User: The target is a DUF3243 domain-containing protein from Bacillaceae.

Target sequence: MSILDNWDQWKDFLGDRLEATDEKGVGEGAISEMAYRLGNYLANEVEPKNAEEQILKDLWTVADEKEQHTIAHLMMKYVKNK

Starting antibody Fv, with heavy (HC) and light (LC) chains each numbered sequentially: VH: QVQLVQSGAEVKKPGSSVKVSCKASGGDLNRGLVSWVRQAPGQGLEWMGWIDIAYDDTNYAQKFQGRVIITADESSNTAYMELNSLKSEDTAVYYCAKFYEVNVRKGGKLVVEYRAIWGQGTMVTVSS VL: DIVLTQTPLSLPVSLGDQASISCRSSQSLVDFFGLNELHWYLQKPGQSPKLLIYKVSNRASGVPDRFSGSGSGTDFTLKISRVEAEDLGVYFCSQLDYNFFITFGAGTKLELK

Reply: Every structure and binding effect here is computed rather than measured.

User: Briefly, how does HC N59K change binding?

Reply: It leaves predicted binding about as is. In CDR-H2, Asn59 only grazes target Gly25, whereas the longer lysine hydrogen-bonds to its backbone. Contacts fade elsewhere, including LC Tyr98's hydrogen bond to target Arg17, perhaps offsetting the gain. The starting design remains the reference.

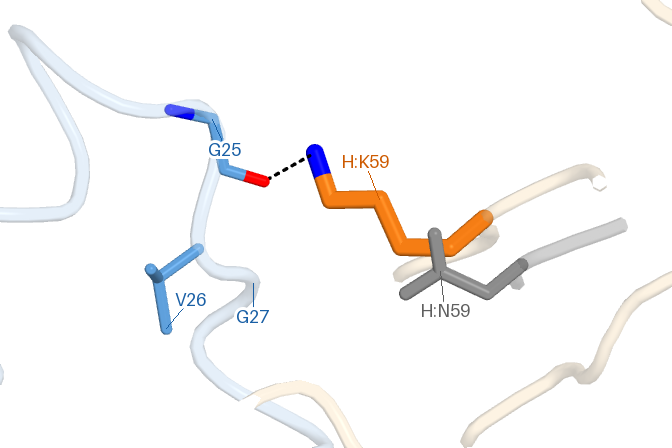
HC N59K, with the old side chain gray, the new one orange, and target Gly25, Val26 and Gly27 blue. The close-ups each come from a single predicted structure, whose polar contacts are dashed; the text follows the consensus of the predictions, so the two can differ.

User: Which binds more tightly, HC V112H or the reference?

Reply: The reference is predicted to. Val112 in CDR-H3 rests against target Asn40 and Asn44, which histidine hardly contacts. Its larger ring may fit this helical surface less well, and valine stays.

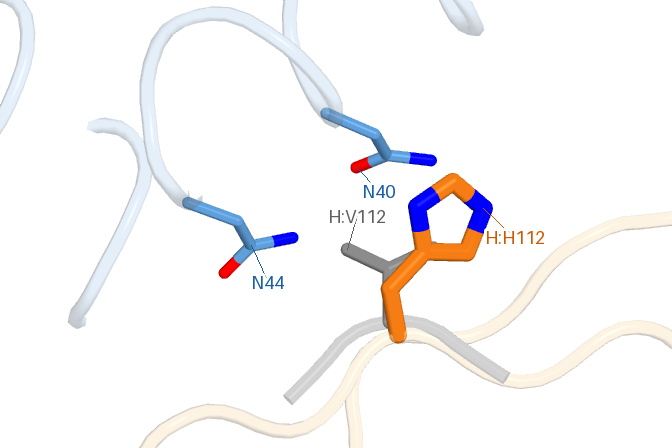
HC V112H beside target Asn40 and Asn44.

User: Does HC E101W reduce affinity?

Reply: Yes, predicted affinity falls sharply. Glu101 in CDR-H3 lies against target Arg37, hydrogen-bonds to Asn40 and makes a backbone hydrogen bond with Tyr36. With tryptophan, no reliable binding arrangement emerges. A bulky ring probably suits this polar site poorly, and the mutation is dropped.

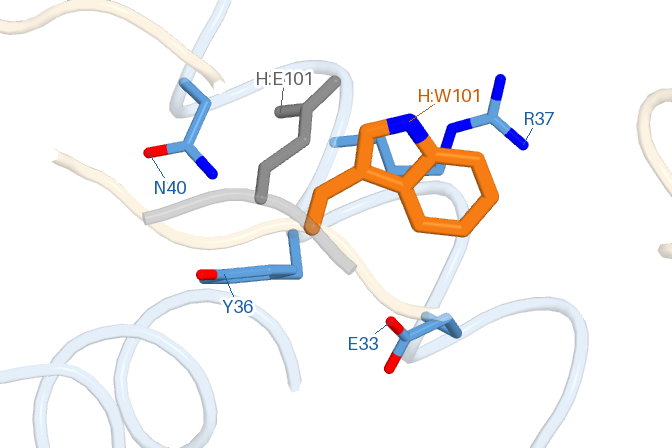
HC E101W with target Glu33, Tyr36, Arg37 and Asn40.

User: Is HC R105D likely to gain or lose affinity?

Reply: Likely to lose a great deal, so arginine stays. Arg105 in CDR-H3 has no persistent target contact, yet the variant cannot be placed with confidence. Contacts don't explain this; reversing the charge might disturb the loop or repel nearby target Glu45.

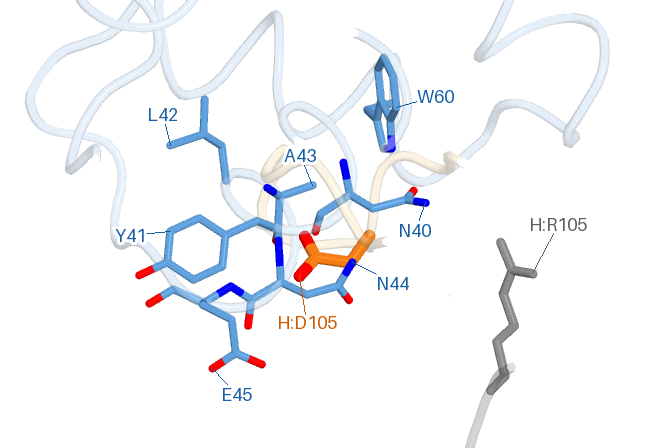
HC R105D laid onto the reference pose, with target Asn40 through Glu45 and Trp60.

User: What does HC V112T do to binding?

Reply: Modelled binding is essentially unchanged. Threonine, shaped much like valine, still sits against target Asn40 and replaces packing on Asn44 with a hydrogen bond. LC Tyr98 meanwhile loses contact with target Arg17 and Met34. The reference keeps valine.

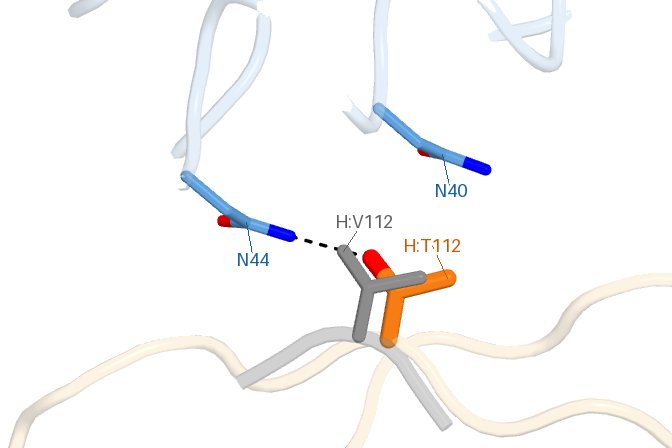
HC V112T beside target Asn40 and Asn44.

User: Compare HC L110H with the reference: which binds more tightly?

Reply: Neither; they look equivalent in the predictions, so leucine stays. Both side chains at this CDR-H3 position lean on target Thr61. HC Glu101 gains a salt bridge with target Arg37, but hydrogen bonds from HC Asn103 to target Gln68 and LC Tyr98 to target Arg17 disappear.

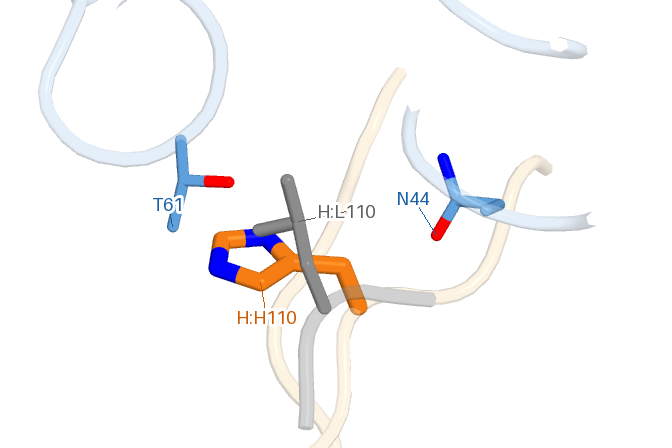
HC L110H near target Asn44 and Thr61.

User: Does LC F100V lower affinity?

Reply: Yes, it is predicted to. The ring of Phe100 in CDR-L3 spans target Ala30, Glu33, Met34 and Arg37 along a helix face. Valine reaches only Ala30, probably leaving too much of that face uncovered. Phenylalanine is retained.

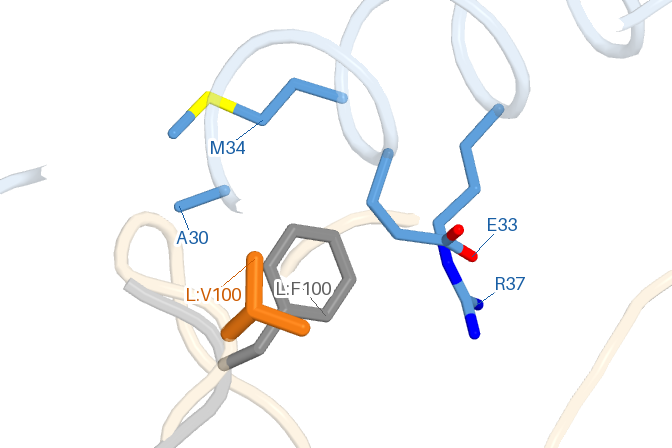
LC F100V with target Ala30, Glu33, Met34 and Arg37.

User: Should HC N103I gain or lose affinity?

Reply: It is expected to lose affinity. Asn103 in CDR-H3 hydrogen-bonds to target Asn40, Asn44 and Gln68, as amides can both donate and accept. Isoleucine's side chain can do neither and simply rests on Asn40, which plausibly explains the loss. The reference stands.

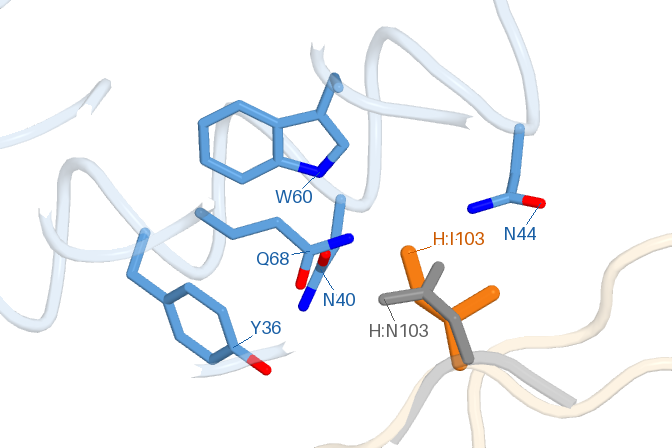
HC N103I among target residues including Asn40, Asn44 and Gln68.

User: How does LC F101R change binding?

Reply: It boosts predicted binding, and this variant becomes the reference. Neither side chain at this CDR-L3 position consistently touches the target. HC Asp52 gains a hydrogen bond to target Ser32, while HC Tyr55 and LC Tyr98 lose contacts. The benefit may be indirect; the contacts leave its cause unclear.

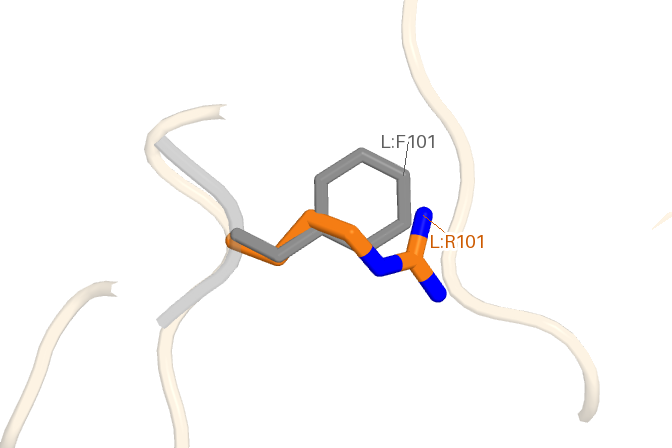
LC F101R, with no target residue close enough to draw.

User: Which holds the target more tightly, HC N103T or the new reference?

Reply: The reference does, as modelled, and it stays. Here Asn103 hydrogen-bonds to target Asn40 and Gln68; threonine keeps only the Asn40 bond. The link from HC Asp52 to target Ser32 also goes. Together with the isoleucine result, this suggests that reach matters as well as polarity.

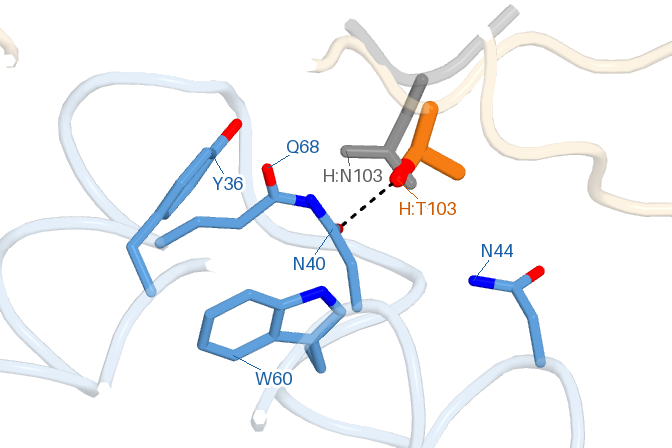
HC N103T among target residues including Asn40, Asn44 and Gln68.

User: Does HC R31L reduce affinity?

Reply: No, it raises predicted affinity. Arg31 in CDR-H1 lies against target Lys66 and His69; leucine keeps those contacts and adds Glu65. It may nestle better against their side chains while removing a positive charge beside Lys66. HC R31L joins LC F101R in the reference.

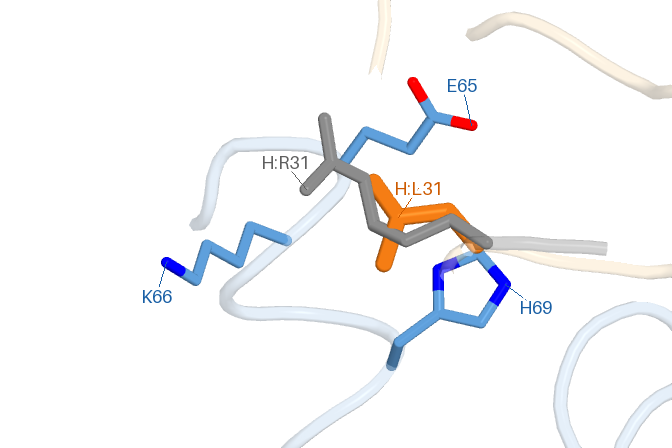
HC R31L with target Glu65, Lys66 and His69.

User: Is a gain or a loss more likely for HC D52Y?

Reply: Neither; predicted affinity holds. In CDR-H2, tyrosine preserves aspartate's contact with target Gly29 and hydrogen bond to Ser32, and adds packing against Ser32 and Glu33. HC Tyr55 also gains contacts, while HC Trp50 leaves target Gly29. The extra contact brings no clear benefit, so aspartate stays.

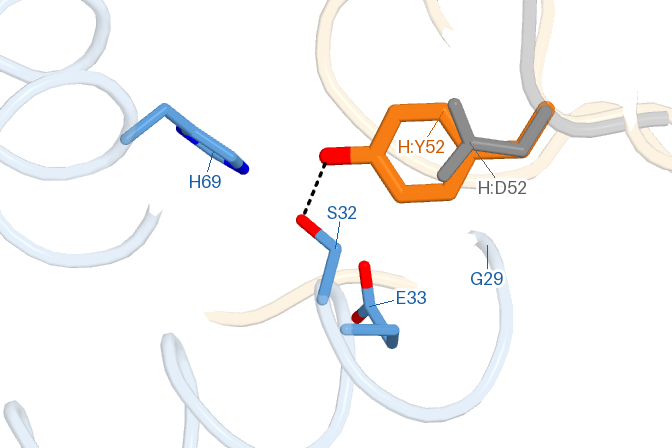
HC D52Y with target Gly29, Ser32, Glu33 and His69.

User: What effect does LC F32Y have on binding?

Reply: It leaves computed binding about the same. Phe32 in CDR-L1 touches target Phe13 and Met34 and hydrogen-bonds to Ile3, backbone to backbone. Tyrosine keeps Phe13 but exchanges the others for a hydrogen bond to Arg17, apparently an even trade. It is not carried forward.

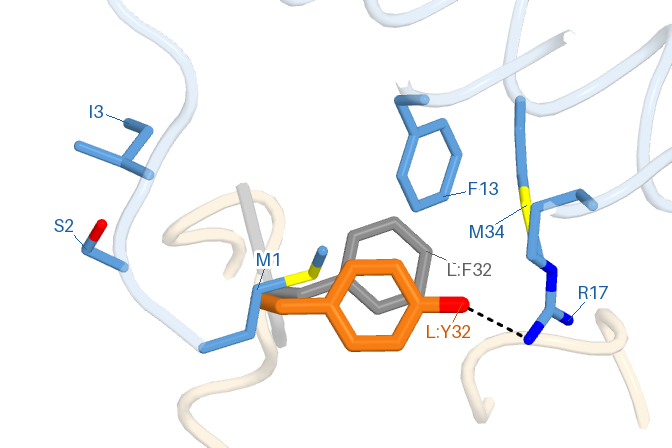
LC F32Y near target residues including Ile3, Phe13, Arg17 and Met34.

User: This round puts HC L110H on the current reference. Which binds more tightly?

Reply: Neither; they are predicted to be equivalent. Histidine again contacts target Thr61 as leucine does, this time with no changes elsewhere. Leucine remains.

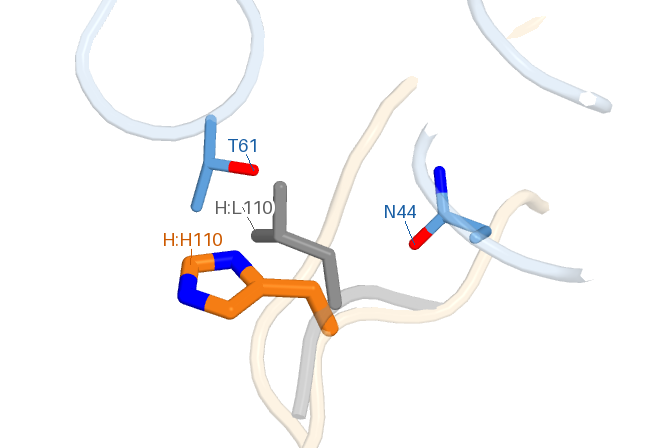
HC L110H beside target Asn44 and Thr61.

User: Does HC V112T reduce this reference's affinity?

Reply: No, expected affinity stays about level. Threonine again keeps valine's contact with target Asn40 and hydrogen-bonds to Asn44, while LC Phe33 picks up target Ile3. Given histidine's poorer showing here, size and shape seem to matter more than polarity. The reference is unchanged.

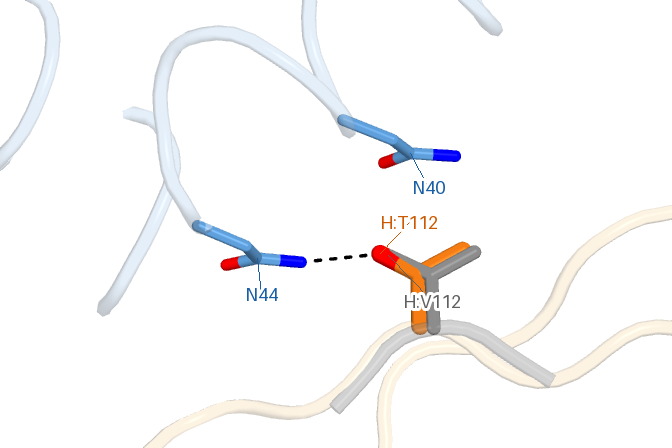
HC V112T near target Asn40 and Asn44.

User: Which design is best overall?

Reply: The one carrying LC F101R and HC R31L. It is predicted to bind far better than the start, with moderate confidence in its interface.

Its sequences: VH: QVQLVQSGAEVKKPGSSVKVSCKASGGDLNLGLVSWVRQAPGQGLEWMGWIDIAYDDTNYAQKFQGRVIITADESSNTAYMELNSLKSEDTAVYYCAKFYEVNVRKGGKLVVEYRAIWGQGTMVTVSS VL: DIVLTQTPLSLPVSLGDQASISCRSSQSLVDFFGLNELHWYLQKPGQSPKLLIYKVSNRASGVPDRFSGSGSGTDFTLKISRVEAEDLGVYFCSQLDYNFRITFGAGTKLELK

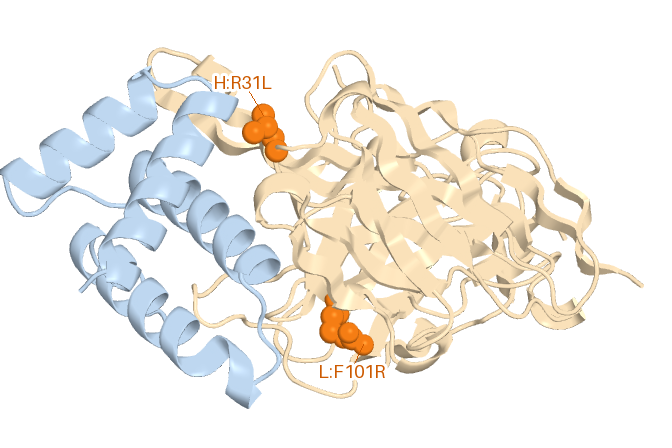
The final complex, target pale blue and binder pale orange, with HC Leu31 and LC Arg101 as orange spheres.

User: What does this target want from a binder?

Reply: The predictions favor aromatic coverage beside a polar network. LC Phe100 covers the target helix from Ala30 to Arg37, while LC Phe32 and Phe33 meet the hydrophobic patch around target Met34. LC Glu37 pairs with target Arg37, and HC Glu101 and Asn103 supply hydrogen bonds around target Asn40. HC Trp50, Asp52, Tyr55 and Asp57 engage the region around target Gly29.

They also favor leucine over arginine at HC 31, arginine over phenylalanine at LC 101, and a compact, branched residue at HC 112. Lysine at HC 59, histidine at HC 110 and tyrosine at HC 52 or LC 32 are tolerated without clear gain.

They argue against shrinking LC Phe100, enlarging HC Val112 or replacing the amide of HC Asn103, and most strongly against tryptophan at HC 101 or reversing the charge of HC Arg105, even though that arginine makes no lasting target contact.